# A nanobody against the helix and strand of ribosomal protein bS6

A leucine on a helix of the target sits in the middle of this binding site, a nonpolar side chain in a neighbourhood rich in threonines and acidic residues. The target is the small ribosomal subunit protein bS6 from Spirochaetota, and the binder is a nanobody.

Target sequence: MRDYEFTVIFDANEEKTTAGLELVTQAFAEKGVIITKQDDMGVRTLAYLIKKQDKGHYVYFELQADPADIKGYEKQFLLAPQILKFLFVKKEIHAPKKKD

Starting nanobody: QLQLVETGGGLVKPGGSLRLSCVVSGFPVRNFAMAWVRQAPGKELEWVSSILNNGAYTYYEDSVKGRFTISTDNAKNTLYLQMSSLKPEDTAVYYCARALLVRSRNPKYFSHWGQGTQVTVSS

A model of the two together, with the target as the first chain:
Amino acid sequence: MRDYEFTVIFDANEEKTTAGLELVTQAFAEKGVIITKQDDMGVRTLAYLIKKQDKGHYVYFELQADPADIKGYEKQFLLAPQILKFLFVKKEIHAPKKKD
Amino acid sequence: QLQLVETGGGLVKPGGSLRLSCVVSGFPVRNFAMAWVRQAPGKELEWVSSILNNGAYTYYEDSVKGRFTISTDNAKNTLYLQMSSLKPEDTAVYYCARALLVRSRNPKYFSHWGQGTQVTVSS
Repeated sequence: MRDYEFTVIFDANEEKTTAGLELVTQAFAEKGVIITKQDDMGVRTLAYLIKKQDKGHYVYFELQADPADIKGYEKQFLLAPQILKFLFVKKEIHAPKKKD
Repeated sequence: QLQLVETGGGLVKPGGSLRLSCVVSGFPVRNFAMAWVRQAPGKELEWVSSILNNGAYTYYEDSVKGRFTISTDNAKNTLYLQMSSLKPEDTAVYYCARALLVRSRNPKYFSHWGQGTQVTVSS
């Protein structure tokens, strides 16, 4: 288990945002992912079109997840029409009393 | 089959206490955000409280902070709302729900609902 930041942009249509959140949270539950934080950033205008959309619904997560499962989530979410874009970022492991 | 069943409602005097229970079957409560949402007569649904990650994070609507406590018992797969210092304004049907967004006031961001339990705060 490692700590991840996960940002996802859903289609801003409320039914598609809802379906996307169900897909993401169900996928995480099936693999025992622990959602340690969730921040609903709301609907925002995109800097450029994604899947012909000019707006997206942003949600930010912090997760404890198995690194081995991340590629599977990426493949699944790339195929989801409700998801415009997403990014997993592995959080760095820091030793106590680091001297640099 | 997913089911959420609320119990523990009733009539209570102002200043009194109640504990609501929501017994969940079909999914483990520890893996999802869970919420209490209420509806007073003639009013819109109002989000009350949410819990995430086995109680690591709890969230409360401003008017219930300090009076209500959300919790879970994973062994019983049960969500609770301990209510104290109850006021007539707390009179409502209380629903438990699985939340897609932990702080949302929009009912579309709750995926599964119980049937509700009535809480009446009156002299």

Numbering runs sequentially along each chain, without an antibody scheme. Every structure and binding change described here is a computational prediction, not an experimental observation.

That leucine is target L21. In the starting design, L100, L101 and Y109 of the binder's CDR3 loop gather around it, while the backbones of binder L100 and V102 hydrogen-bond to target Q38. CDR2 lies along the target strand from I34 to K37, and CDR1 rests on target A29. Each design is compared with the baseline, the best design so far, which at first is the starting nanobody.

## CDR2 along the strand, and CDR3 on the helix

The first design makes two replacements, N to G at position 53 and A to G at position 56, and comes out ahead in the prediction. Binder N53 gives up its packing against target I34, and G56 just grazes target T36. Nearby, binder Y57 trades packing on T36 for a backbone-to-backbone hydrogen bond with it, and binder Y59 gains a hydrogen bond to the backbone of target Q38. Binder K108 loses its backbone hydrogen bond to target T18.

Glycine allows backbone angles that other residues resist, so the loop may settle more easily against the strand, although neither replacement can be credited alone. Both are carried forward in the new baseline.

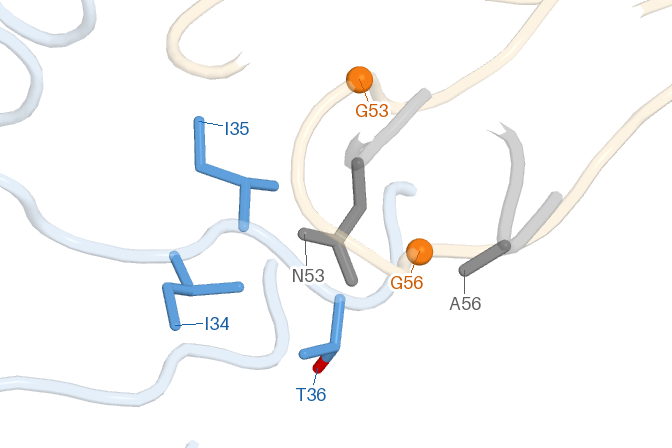
N to G at position 53 and A to G at position 56, with old side chains in gray, new ones in orange, and target I34, I35 and T36 in blue. These views use one predicted model apiece and draw its polar contacts as dashes; some don't hold up in repeat predictions, and the text doesn't count them.

Pairing L to I at position 52 with N to R at position 54 gives a predicted loss. Binder L52 lies against target I35, T36 and K37, whereas isoleucine leaves T36 and meets Q38. R54 rests on target I34, which the asparagine only brushed. Elsewhere, binder N31 loses target A29, and binder K108 regains its bond to target T18. Isoleucine branches close to the backbone and may fit the strand less well, but the arginine could also be responsible. The baseline stands.

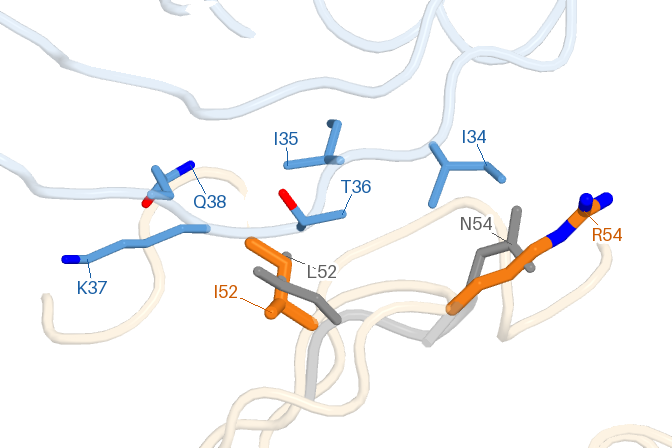
L to I at position 52 and N to R at position 54, beside target residues I34 to Q38.

With N to F at position 54 and Y to S at position 109, predicted affinity is much lower. F54 settles against target I34. Binder Y109 covers target T17, T18 and L21 in the baseline, but serine keeps no stable contact. Binder L101 also loses target V59, and binder K108 stops packing against target E14. Taking a broad ring off the helix is the likelier cause, though the pair does not isolate it. Neither replacement is kept.

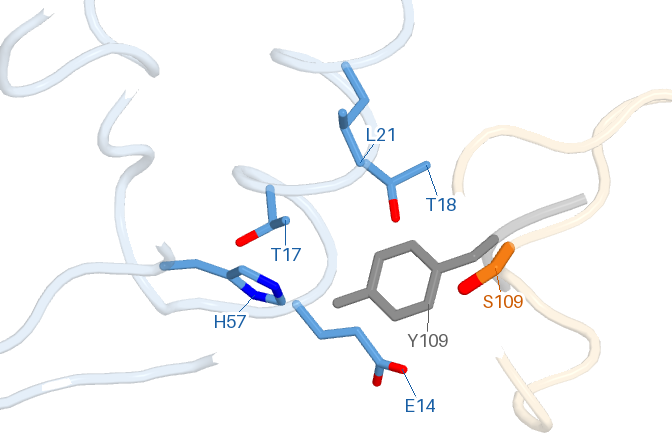
Y to S at position 109, with target E14, T17, T18 and L21.

## CDR3 between helix and sheet

A single replacement, L to T at position 101, comes out behind in the prediction. Binder L101 spans target L21 on the helix and D40 and V59 on the sheet. Threonine retains L21 and D40 and adds target Q38, but no longer reaches V59. A shorter, more polar side chain probably covers this hydrophobic patch less completely.

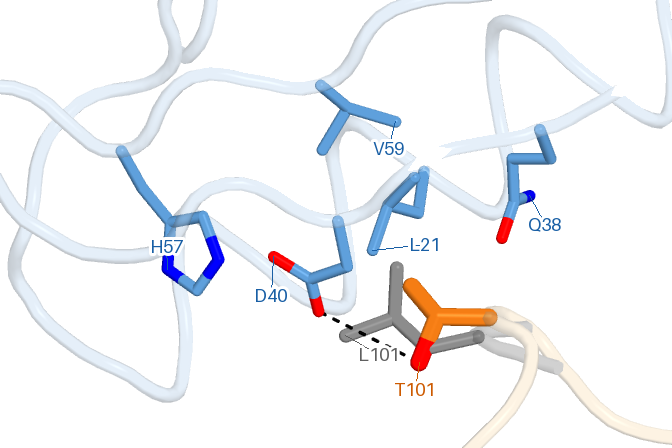
L to T at position 101, among target L21, Q38, D40 and V59.

Changing L to K at position 101 brings a large predicted loss. Lysine still touches target L21 and D40 and even forms a salt bridge with D40. However, the contact with target V59 disappears, as do the hydrogen bonds from binder Y59 and V102 to target Q38. Partly burying a charge means stripping water from it, and the salt bridge apparently cannot repay that cost and the lost contacts.

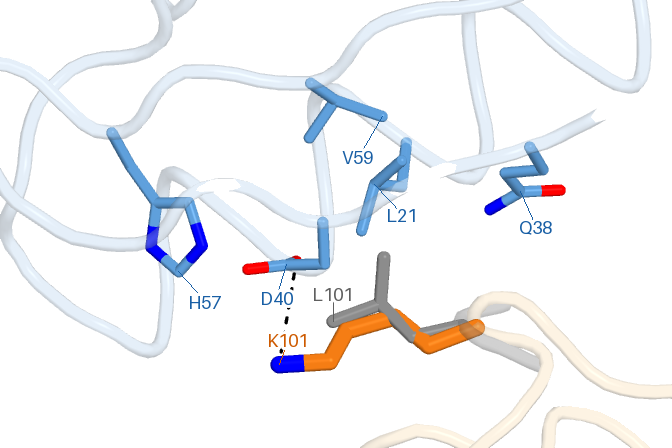
L to K at position 101, with target L21, Q38, D40 and V59.

The design with L to H at position 101 falls far behind in the prediction. It yields no reliable bound structure, so there are no new contacts to compare with those of leucine. A polar, rigid ring may be a poor match for target L21 and V59.

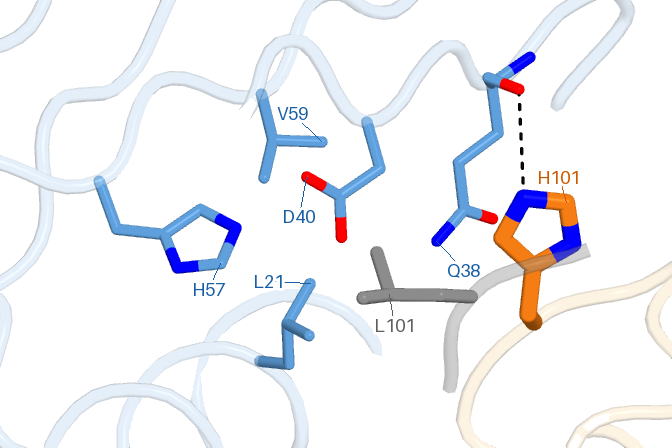
L to H at position 101, near target L21, D40, H57 and V59.

For L to R at position 101, predicted affinity is again much lower. The placement of the nanobody is uncertain, so no pairing with target D40 can be claimed. As with lysine, a long charged side chain seems unsuited to the space that leucine fills.

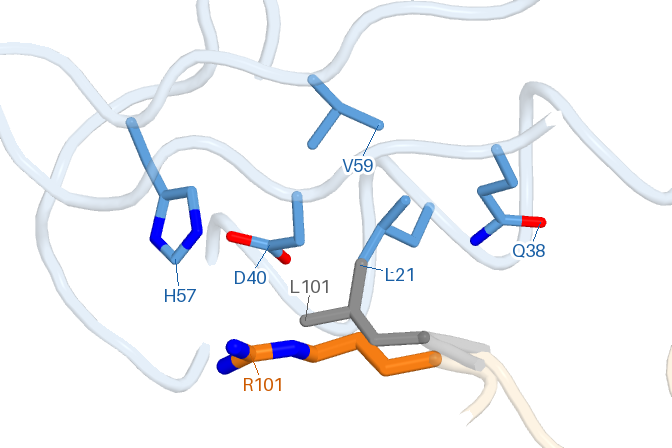
L to R at position 101, shown with target L21, D40 and V59.

Replacing L with Y at position 101 also produces a large predicted loss, with no dependable model of the complex. Tyrosine offers plenty of nonpolar surface, so its bulk, flat shape or hydroxyl may be the obstacle. Together, these variants suggest a preference for a medium-sized aliphatic side chain, and the baseline keeps L101.

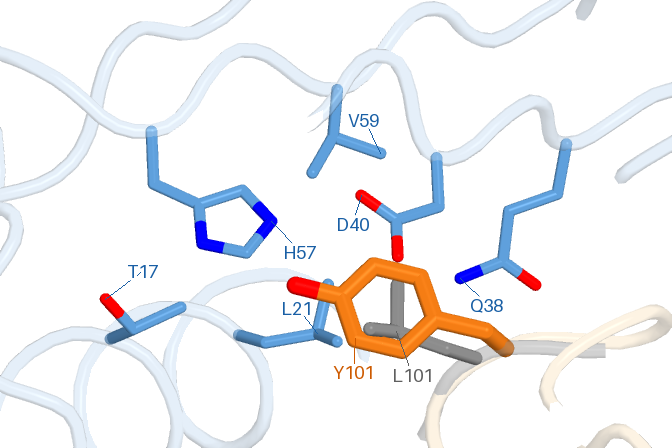
L to Y at position 101, with target T17, L21, D40 and V59.

## CDR1 at the helix end, and CDR2 on the strand

The replacement F to Y at position 32 leaves predicted affinity about unchanged. Binder F32 touches target Q26 and A29, while tyrosine keeps only A29. The added hydroxyl seems tolerated and the Q26 contact dispensable. With nothing gained, F32 stays.

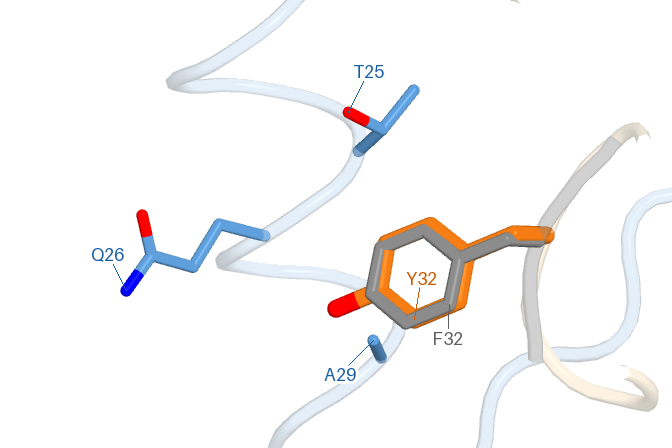
F to Y at position 32, next to target T25, Q26 and A29.

Combining L to F at position 52 with Y to L at position 109 puts the design far behind in the prediction. F52 keeps target I35 and K37 but exchanges T36 for Q38, and binder Y57 reverts from its backbone hydrogen bond with T36 to simple packing. On the helix, L109 touches only target T18, giving up T17 and L21. Either replacement could be costly: the larger ring may displace CDR2, and leucine covers less of the helix than tyrosine. Both are dropped.

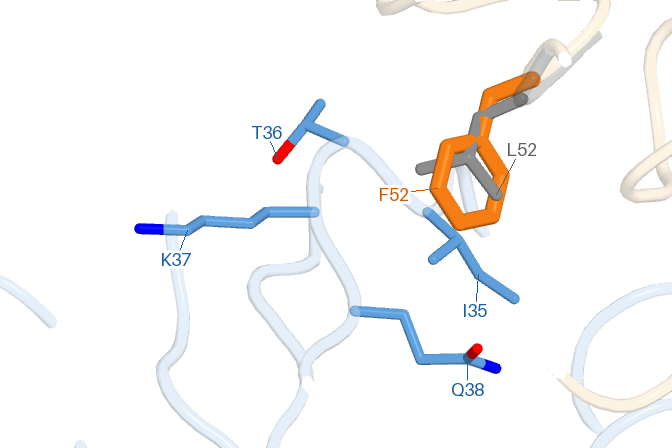
L to F at position 52, against target I35, T36, K37 and Q38.

Next come N to P at position 31 and L to V at position 52, which give a large predicted loss. Proline preserves the contact with target A29. Valine reaches only target K37, losing I35 and T36, and the backbone bond between binder Y57 and target T36 goes too. Valine may be too short here, although proline could also strain CDR1. The baseline is unchanged.

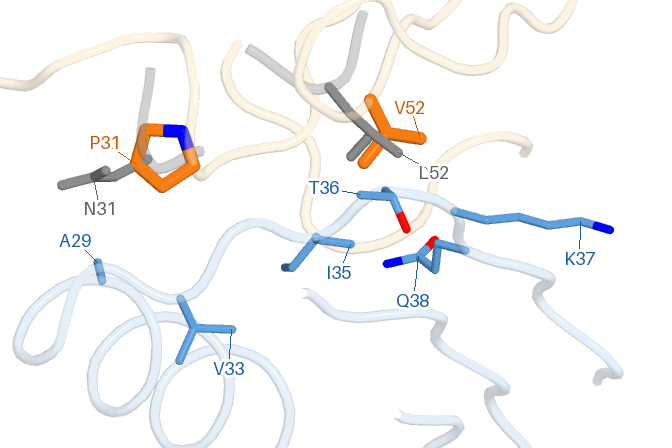
L to V at position 52 and N to P at position 31, with target A29, I35, T36 and K37.

## Polar contacts at target Q38 and E14

A design with Y to L at position 59 comes out level in the prediction and is not adopted. Leucine lacks the hydroxyl to bond with the backbone of target Q38 and makes no lasting contact. The bond from binder Y57 to target T36 is lost as well. Both bonds arrived with the glycines, yet they appear dispensable, so they may not explain that earlier predicted gain.

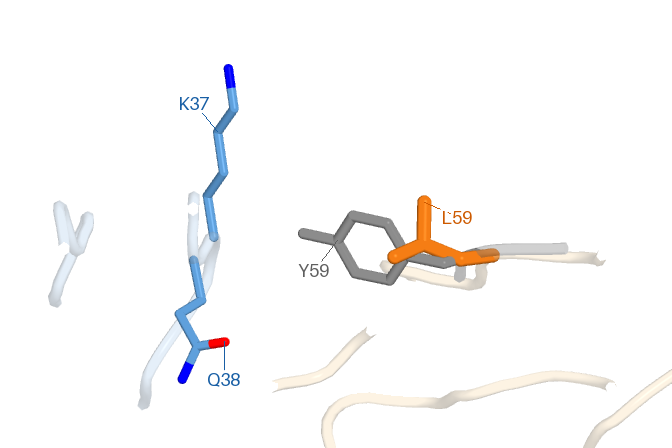
Y to L at position 59, beside target K37 and Q38.

With Y to S at position 59 and K to R at position 108, predicted affinity is about the same. Serine does not engage the target, and the same Y59 and Y57 bonds vanish, along with the hydrogen bond from binder N106 to target E14. Arginine reproduces both the packing and the salt bridge that lysine makes with E14, which suggests that either positive side chain can serve. The baseline stays as it is.

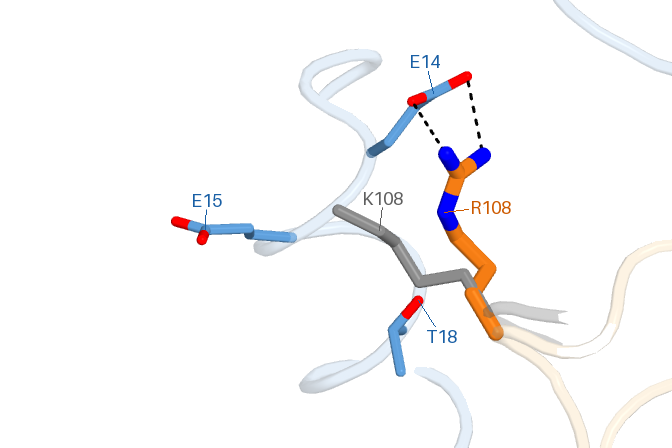
K to R at position 108, with target E14, E15 and T18.

The pair K to N at position 108 and S to Y at position 111 comes out behind in the prediction. Asparagine offers target E14 a hydrogen bond in place of lysine's salt bridge and packing. Binder position 111 only skims target E22, whether it is serine or tyrosine. Losing the positive charge beside an acidic residue is the more plausible cause, though an effect of the tyrosine cannot be excluded. Neither replacement is retained.

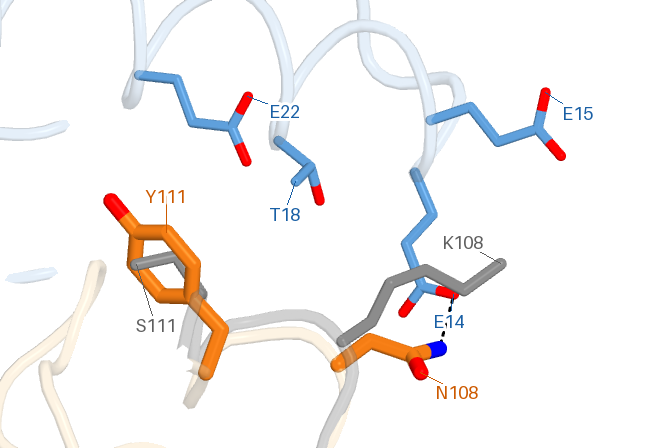
K to N at position 108 and S to Y at position 111, near target E14, E15, T18 and E22.

## CDR1 at the turn from helix to strand

Changing N to Y at position 31 yields a predicted gain. Binder N31 contacts only target A29, while tyrosine keeps A29 and extends to target G32 and I34. The ring probably covers nonpolar surface across this turn, where the small alanine and glycine leave room for it. Because this replacement is made alone, the predicted gain can be assigned to it, and Y31 joins the baseline.

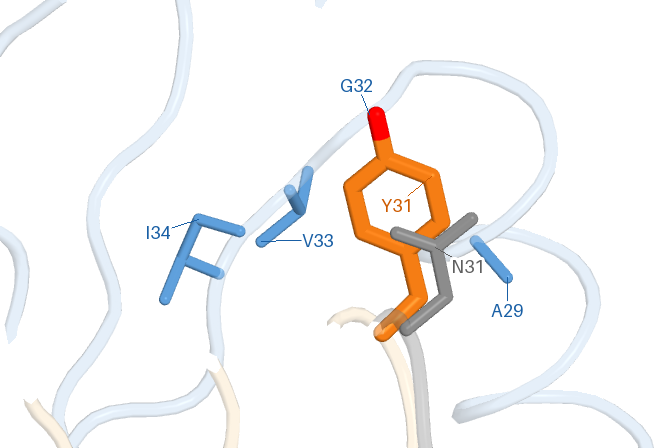
N to Y at position 31, with target A29, G32, V33 and I34.

Adding R to Y at position 30 and Y to N at position 59 makes no appreciable difference to predicted affinity. Y30 lies against target I34, which arginine scarcely reached, but binder Y31 loses I34, so one ring may merely stand in for the other. N59 gives up the bond to target Q38, binder Y57 loses its bond to target T36, and binder L52 leaves target K37. Meanwhile, binder N54 gains a hydrogen bond to the backbone of target I35, and binder R103 forms a salt bridge with target D39. The contacts shift without net benefit, and the pair is not carried forward.

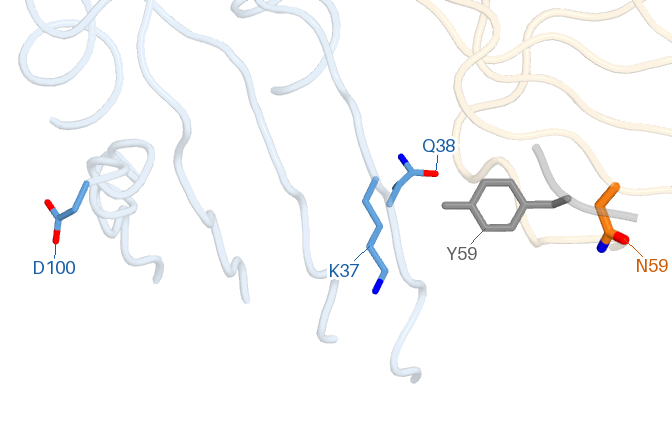
Y to N at position 59, shown with target K37 and Q38.

## The whole interface

The best design carries N to Y at position 31, N to G at position 53 and A to G at position 56. Its predicted affinity is higher than that of the starting nanobody, and its interface is modelled with confidence.

Final nanobody: QLQLVETGGGLVKPGGSLRLSCVVSGFPVRYFAMAWVRQAPGKELEWVSSILGNGGYTYYEDSVKGRFTISTDNAKNTLYLQMSSLKPEDTAVYYCARALLVRSRNPKYFSHWGQGTQVTVSS

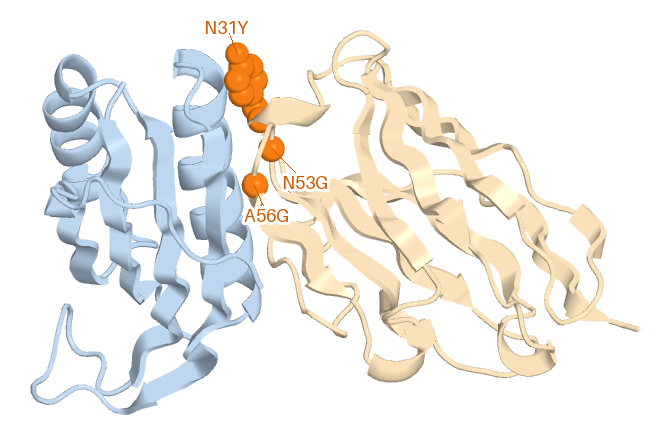
The whole final complex, with the target in pale blue, the binder in pale orange, and side chains that differ from the start as orange spheres.

The predictions favor a binder that covers target L21 with well-fitted nonpolar side chains. The clearest case is leucine at binder position 101, which also reaches target V59. Tyrosine at 109 on the helix and leucine at 52 on the strand appear important too, although both are changed only alongside other replacements. Binder L100 and V102 supply packing and backbone bonds to target Q38, but are never varied.

Around this core, the predictions favor tyrosine at binder position 31, the glycine pair at 53 and 56, and probably a positive side chain at 108 facing target E14. Position 59 tolerates several side chains, and 32 accepts phenylalanine or tyrosine. They argue against polar, charged or bulky aromatic residues at 101, even with target D40 close by. More tentatively, they also argue against shrinking 109, reshaping 52 or neutralizing 108.